Mutating an antibody Fv against a Hyphomicrobiales DNA-binding protein

The target was a DNA-binding protein from Hyphomicrobiales, or possibly one domain of it: MHSVEYVRRRQAAEHLRAKFGVGSPATLAKLATLGGGPIYQKLGRIPVYRFEDLDRWAVAKIGPAQKSSSEMASQSLLNEGTASR

The starting Fv, with VH and VL each numbered sequentially: VH: EVQLVQSGAEVKKPGESLKISCKGSGYTFTSGGIGWVRQMPGKGLEWMGIIFPYDSETRYSPSFQGQVTISADKSISTAYLQWSSLKASDTAMYYCARIVLGIGRPPIVIWGQGTMVTVSS VL: DIQMTQSPSTLSASVGDRVTITCRASQSVGNFLAWYQQRPGKAPKLLIYKASNLQSGVPSRFSGSGSGTEFTLTISSLQPDDFATYYCQHIDPWEWHFTFGQGTKVEIK

This is the structural model for those sequences.
């Protein structure tokens, strides 16, 4: 039996930045609203993430080179530390 | 300037223990993994494993699982590679590297200068 | 485990030559492949990431191509600084396991 560890957005973002060089609490919040972000659950009103779900999402985003418009839009949100377009 | 500075060369005998270090500076040490690579004299590069100082998550290459210990002390921005009992076949150059896989940007790969470890009787 | 096999193991060439180095993976790696250069006594240097992307500061005479199981590194016009050993590397971003090829030494003819 494996215990499941959940973290809040600040720690989730720090994890994503450490491994994949992208992510902020604001970015995770935008993705939770818009869709296309990591799977999360709520503990009460607090969004919580598993490290495995963060990694699964991130690895899917760095897969084979893609030229789709939606892929480029999602990537722009991930890279954004300053602005959304 | 981002730097990884490794501890100095080591000359050891078989059966001795050893802990070599890799100190990061010029960046937030918890940003990025610290990987270790072995290069035996005249041979190619071999991946040993990686630690993420943020949460101490560690991944070992199957060839090195149980053969070495990778650790970090984020309070002094230092990662370590450690043997409990050296063998002559551990004679090699050991590199550390800061690694961040990029999403929508280039990866970050910054290398230490290497630590030569010589194990002989 | 994925194995990476480079050919040739050693290559003799002259300044100005076009040099091609091949890397084969034992199973598909998509574009999770990098190329490194290592000069004697120096740490490796990343040249190419994701099979075909040139790292910042790397001369444009270097290029990478391929996907899946077969990859090439090309040096369009060999320069004196390019006499070195070259490694392909598979990157498994889930397991954080990186597998190097055995290397290709490029020597002066």
């Amino acid at each position: 039996m494996h215990s499941v560890e959940y973290v809040r957005r600040r720690q989730a973002a720090e994890h994503l930045r450490a491994k994949f060089g992208v992510g902020s609490p604001a970015t995770l919040a935008k993705l939770a609203t818009l869709g296309g972000g990591p799977i999360y659950q709520k503990l009460g009103r607090i969004p919580v993430y598993r490290f495995e779900d963060l990694d699964r999402w991130a690895v899917a985003k760095i897969g084979p080179a893609q030229k789709s418009s939606s892929e480029m839009a999602s990537q722009s949100l991930l890279n954004e530390g300053t602005a959304s377009r | 300037e981002v730097q990884l500075v490794q501890s100095g060369a080591e000359v050891k005998k078989p059966g001795e223990s050893l802990k070599i270090s890799c100190k990061g500076s010029g960046y937030t040490f918890t940003s990025g993994g610290i990987g270790w690579v072995r290069q035996m004299p005249g041979k190619g590069l071999e991946w040993m494993g990686i630690i993420f100082p943020y949460d101490s998550e560690t991944r070992y290459s199957p060839s090195f699982q149980g053969q070495v210990t990778i650790s970090a002390d984020k309070s002094i921005s230092t990662a370590y590679l450690q043997w409990s009992s050296l063998k002559a076949s551990d004679t090699a150059m050991y590199y550390c590297a800061r690694i961040v896989l990029g999403i929508g940007r280039p990866p970050i790969v910054i290398w230490g200068q290497g630590t030569m470890v010589t194990v002989s009787s | 485990d994925i194995q990476m096999t480079q050919s040739p193991s050693t290559l003799s060439a002259s300044v100005g030559d076009r040099v091609t180095i091949t890397c084969r993976a034992s199973q598909s790696v998509g574009n999770f492949l990098a190329w490194y250069q290592q000069r004697p006594g120096k740490a490796p240097k990343l040249l190419i990431y994701k099979a075909s992307n040139l790292q910042s500061g790397v001369p444009s005479r270097f290029s990478g191509s391929g996907s899946g199981t077969e990859f090439t590194l090309t040096i369009s016009s060999l320069q004196p600084d390019d006499f070195a050993t070259y490694y392909c590397q598979h990157i498994d971003p889930w397991e954080w396991h990186f597998t190097f090829g055995q290397g290709t030494k490029v020597e002066i003819k």

All the structures and binding outcomes described here were computed, and none was measured.

The first design, VH I103Y, scored far below the starting Fv, its parent. This CDR-H3 isoleucine had nestled among target F20, V22, A58, K61 and I62, with a backbone hydrogen bond to F20. With tyrosine there, no reliable binding pose emerged. A large ring with a polar tip probably suited that mostly hydrophobic pocket poorly.

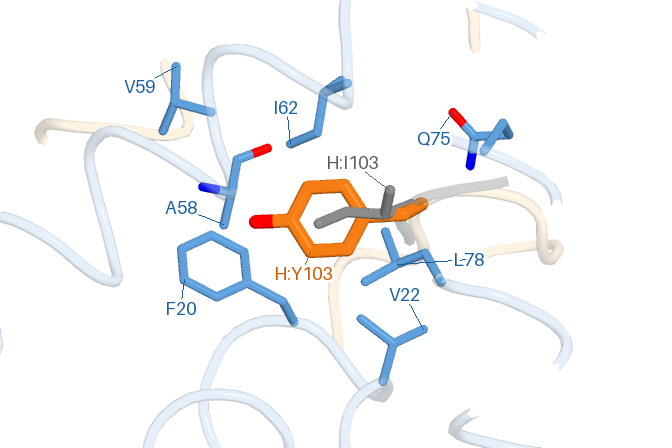
VH I103Y, with the old side chain in gray, the new one in orange, and target residues including F20, V22, A58 and I62 in blue. The close-ups each come from a single predicted structure, whose polar contacts are dashed; the discussion ignores those that don't recur across predictions.

VL F32W, in CDR-L1, scored below the parent. The phenylalanine had rested against target I62 and G63, where a helix gives way to a loop. Tryptophan kept the aromatic character, but the pose became uncertain, which suggested that ring size or shape also mattered.

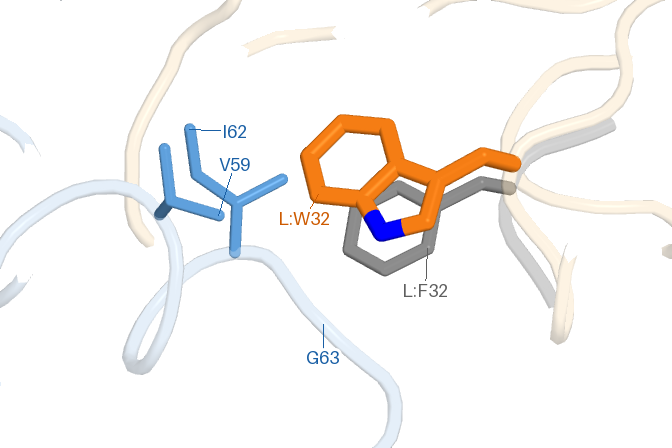
VL F32W beside target V59, I62 and G63.

Next came VH T30G+G32R, a CDR-H1 pair that scored far below the parent. VH T30 had only grazed target A18, while VH G32 had made a backbone hydrogen bond with it. Arginine may have crowded this close approach, or the new glycine may have loosened the loop. The design gave no dependable pose, and neither mutation was tried alone.

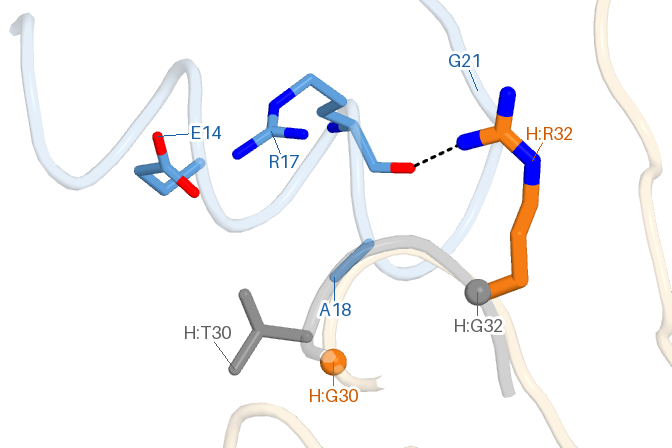
VH T30G+G32R with target E14, R17, A18 and G21.

With VH F52V + VL P93I, the design scored far below the parent. VH F52 in CDR-H2 had lain against target K19, and VL P93 in CDR-L3 against target V59 and I62. Valine offers a lysine's long carbon chain less surface than a ring does, and isoleucine lacks proline's hold on the backbone. Either could explain the drop, but the predicted complex was too uncertain to say.

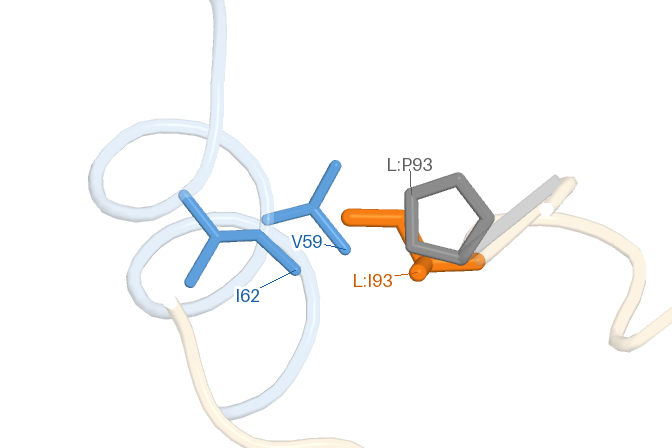
VL P93I laid onto the parent's pose, next to target V59 and I62.

VL W96Y scored far below the parent. The CDR-L3 tryptophan had covered target K19 and F20, and the tyrosine version could not be placed with confidence. The broad double ring probably spanned those side chains in a way that a smaller one could not.

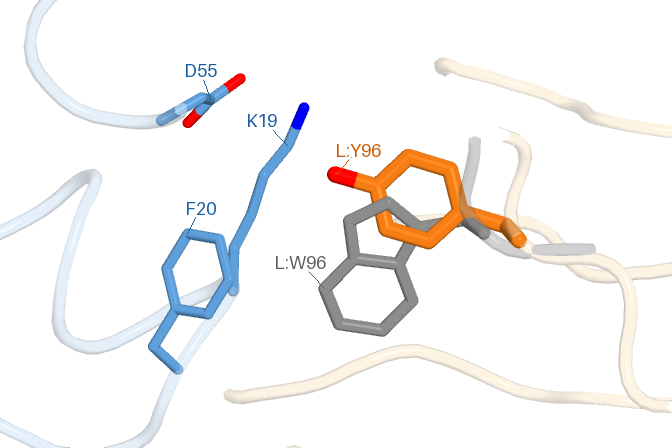
VL W96Y with target K19, F20 and D55.

Back in CDR-L1, VL F32P scored far below the parent. It removed the ring that had met target I62 and G63, and left no convincing pose. Proline offers less surface and may also have bent the loop. Taken with the tryptophan result, this pointed to a site that fitted phenylalanine fairly closely.

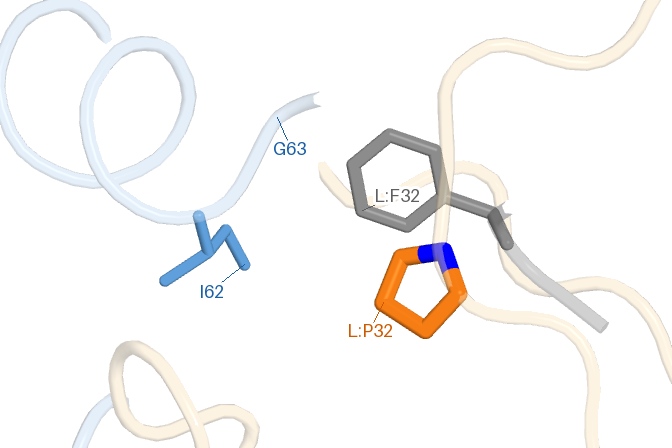
VL F32P laid onto the parent's pose, beside target I62 and G63.

The design carrying VH G104P scored below the parent. This CDR-H3 glycine had only brushed target Q75, so there was little direct contact to lose, yet the pose became unreliable. The likelier cost lay in the backbone, since proline restricts the shapes a loop can take and has no amide hydrogen to donate.

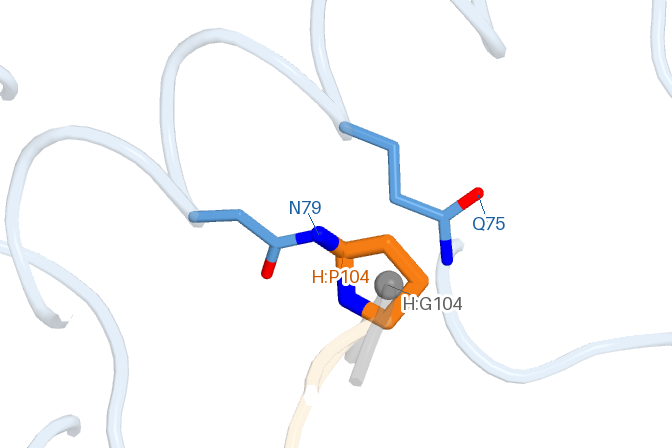
VH G104P near target Q75 and N79.

VH V100Y, earlier in the same loop, scored below the parent. Valine had sat against target F20, a ring also surrounded by VH L101, VH I103 and VL W96. There may have been too little room for tyrosine in that cluster, though no trustworthy pose was available to show it.

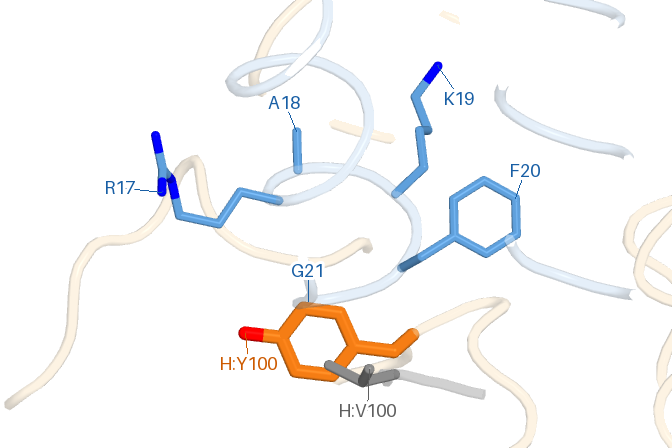
VH V100Y with the target stretch from R17 to G21.

In CDR-L2, VL K50I scored above the parent. The lysine had hardly reached target I62 and G63, whereas isoleucine packed against I62, and nearby VL N53 gained a contact with target P64. Trading a charge for a branched hydrocarbon plausibly suited this nonpolar patch. This design became the parent.

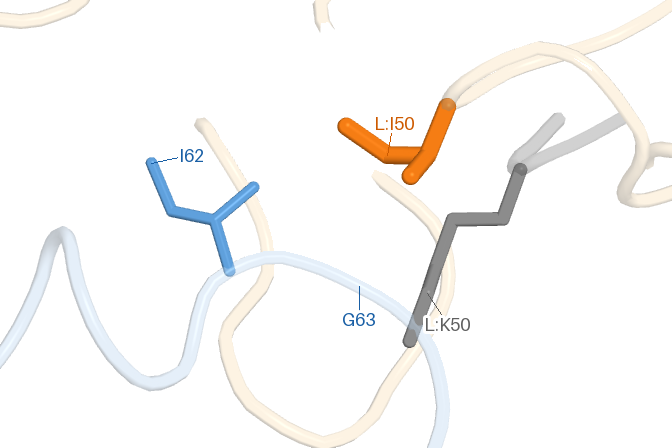
VL K50I next to target I62 and G63.

VH I103K scored far below the new parent. In that parent, the isoleucine was still tucked among target F20, V22, A58 and K61, while the lysine variant had no credible pose. Burying a charge there would be expected to be costly. Both replacements at this position suggested a pocket suited to a compact, nonpolar side chain.

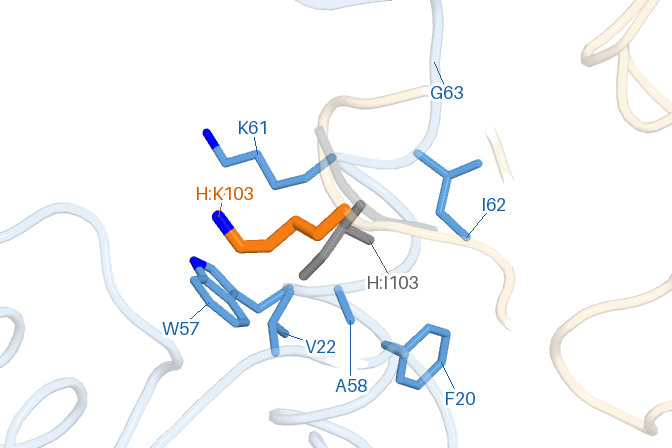
VH I103K with target residues including F20, V22, A58 and K61.

The CDR-H1 mutation VH G33Y scored far below the parent. Glycine had made only glancing contact with target A18, and the tyrosine design's placement was uncertain. So faint a contact did not explain the loss. The ring may have lacked room, or the loop may have needed a backbone shape that glycine adopts easily.

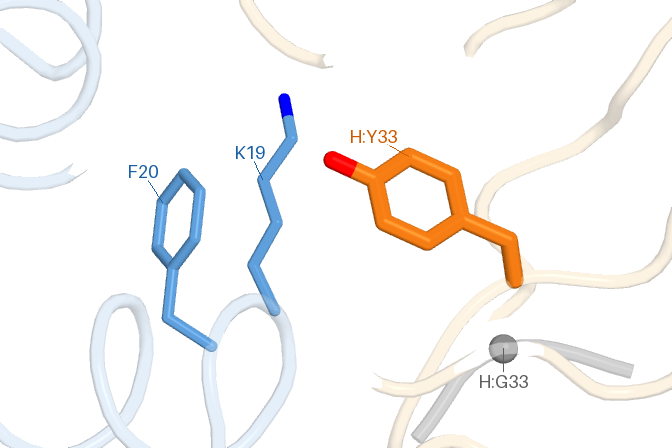
VH G33Y near target K19 and F20.

VH G104N + VL W94Y scored above the parent. In the parent's structure, VH G104 by now made backbone hydrogen bonds with target K61 and G63. Asparagine kept them, added packing against target A65 and Q75, and hydrogen bonded to Q75, a natural partner for its polar amide. In CDR-L3, tyrosine met target D55, R56 and V59 just as tryptophan had, and elsewhere VL F32 picked up target V59. The new contacts made asparagine the more obvious contributor, but the two effects were not separated. Both mutations were carried forward.

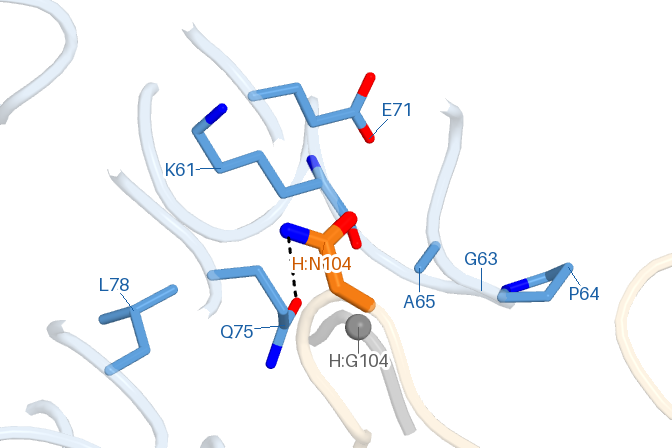
VH G104N with target residues including K61, G63, A65 and Q75.

The pair VH E57D+N104G scored below this parent. In CDR-H2, the shorter aspartate preserved the glutamate's salt bridge to target K19. The restored glycine, however, only skimmed target K61 and Q75, without the asparagine's packing or hydrogen bonds. That fitted a useful role for asparagine, although glycine had managed the backbone bonds in an earlier design and VH E57D may have shared the cost.

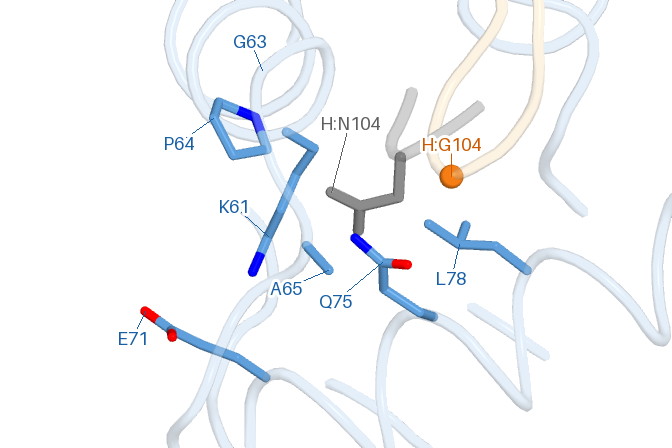
VH N104G with target residues including K61, G63, A65 and Q75.

VH D55N, in CDR-H2, scored above the parent. Neither the aspartate nor the asparagine kept up any contact with the target, so the contacts did not explain the gain. Removing a negative charge while keeping nearly the same shape may have helped the loop indirectly. The mutation stayed in the parent from here on.

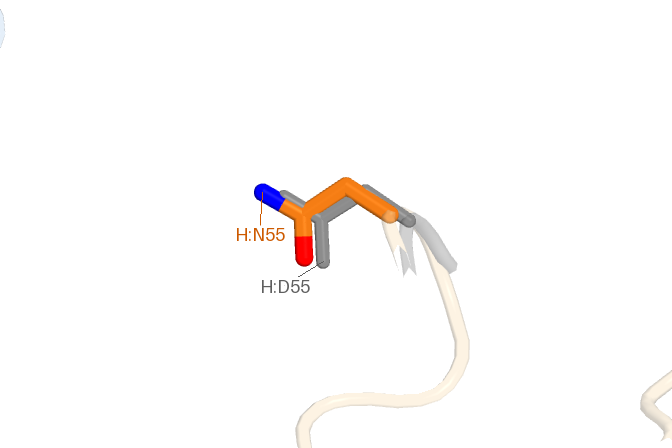
VH D55N, with no target residue close enough to draw.

Next door, VH Y54H scored about level with the parent. Like tyrosine, histidine lay against target E14, H15 and A18 and hydrogen bonded to H15, so either polar ring seemed able to serve this helix. Elsewhere, VH N104 lost its backbone bond to target K61, VL Y49 lost touch with target G63, and VL I50 with target I62. VH E57 also came near the similarly charged target D55. These shifts made little net difference, and the parent kept its tyrosine.

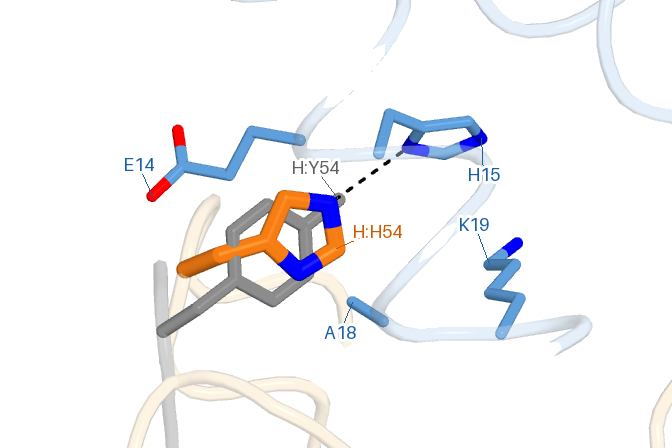
VH Y54H against target E14, H15, A18 and K19.

VH G32S+I108E scored about the same as the parent. Serine gave up the glycine's backbone hydrogen bond with target A18 and retained only a light touch. At VH position 108 in CDR-H3, neither isoleucine nor glutamate engaged the target consistently. The bond to A18 therefore looked dispensable, unless the second mutation offset its loss. Neither was kept.

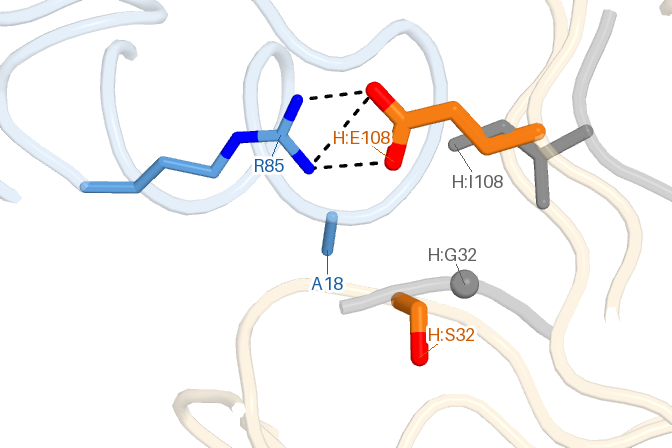
VH G32S+I108E with target A18 and R85.

With VH N104Y, the design scored roughly even with the parent. Tyrosine preserved the backbone hydrogen bonds to target K61 and G63. It lost the hydrogen bond to target Q75 and the contact with A65, but spread across target K61, Q66, E71, Q75 and L78. Broader packing may have made up for the polar bond. The parent retained asparagine.

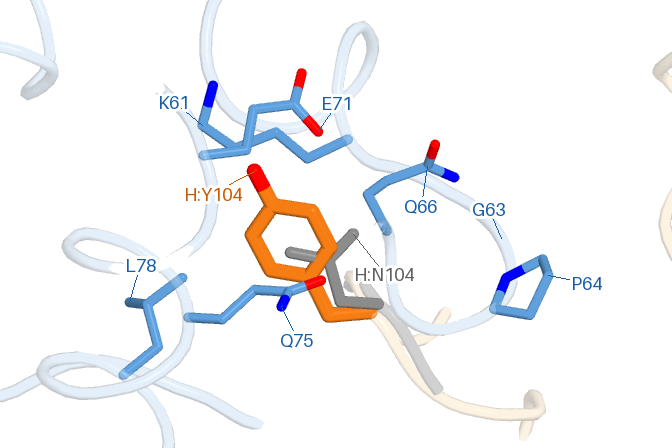
VH N104Y with target residues including K61, Q66, E71, Q75 and L78.

The best design overall was VH D55N+G104N with VL K50I+W94Y. It scored far above the starting Fv, and its interface was predicted with confidence.

Its sequence: VH: EVQLVQSGAEVKKPGESLKISCKGSGYTFTSGGIGWVRQMPGKGLEWMGIIFPYNSETRYSPSFQGQVTISADKSISTAYLQWSSLKASDTAMYYCARIVLGINRPPIVIWGQGTMVTVSS VL: DIQMTQSPSTLSASVGDRVTITCRASQSVGNFLAWYQQRPGKAPKLLIYIASNLQSGVPSRFSGSGSGTEFTLTISSLQPDDFATYYCQHIDPYEWHFTFGQGTKVEIK

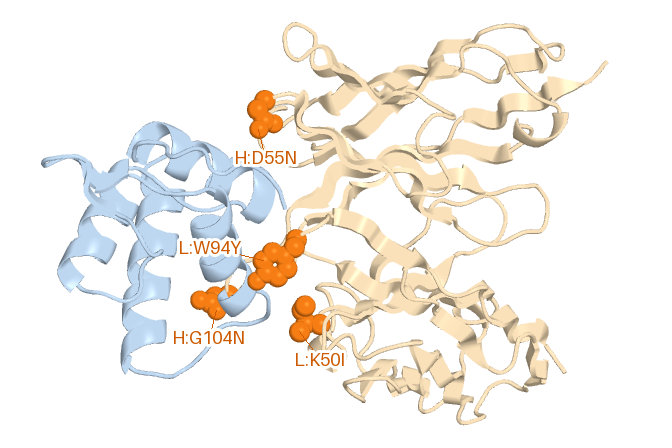
The whole final complex, with the target in pale blue, the binder in pale orange, and side chains that differ from the start as orange spheres.

Against this target, the predictions favored closely fitted hydrophobic side chains around target F20 and I62. VH V100, L101 and I103 and VL W96 enclosed F20, with compact aliphatic residues preferred at VH 100 and 103 and tryptophan preferred over tyrosine at VL 96. VL F32, I50 and P93 covered I62. There, phenylalanine was the best residue tried at VL 32, and isoleucine in place of lysine at VL 50 improved predicted binding.

Around that core, the favored design added polar contacts. The backbones of VH G102, N104 and R105 hydrogen bonded to target G63, and VH 104 accepted asparagine or tyrosine, both reaching target Q75. Target K19 met a ring at VH 52, an acid at VH 57 and the backbone of VH L101. A ring able to hydrogen bond suited VH 54, tyrosine or tryptophan made the same contacts at VL 94, and neutral asparagine was preferred over aspartate at VH 55.

The predictions argued against tyrosine at VH 33, 100 or 103, lysine at VH 103, tryptophan at VL 32, and proline at VL 32 or VH 104. They also disfavored VH T30G+G32R and VH F52V + VL P93I, though only as pairs. Overall, they favored keeping the cluster around target F20 intact, keeping VH 32 and 33 small, and making changes toward the edges of the interface.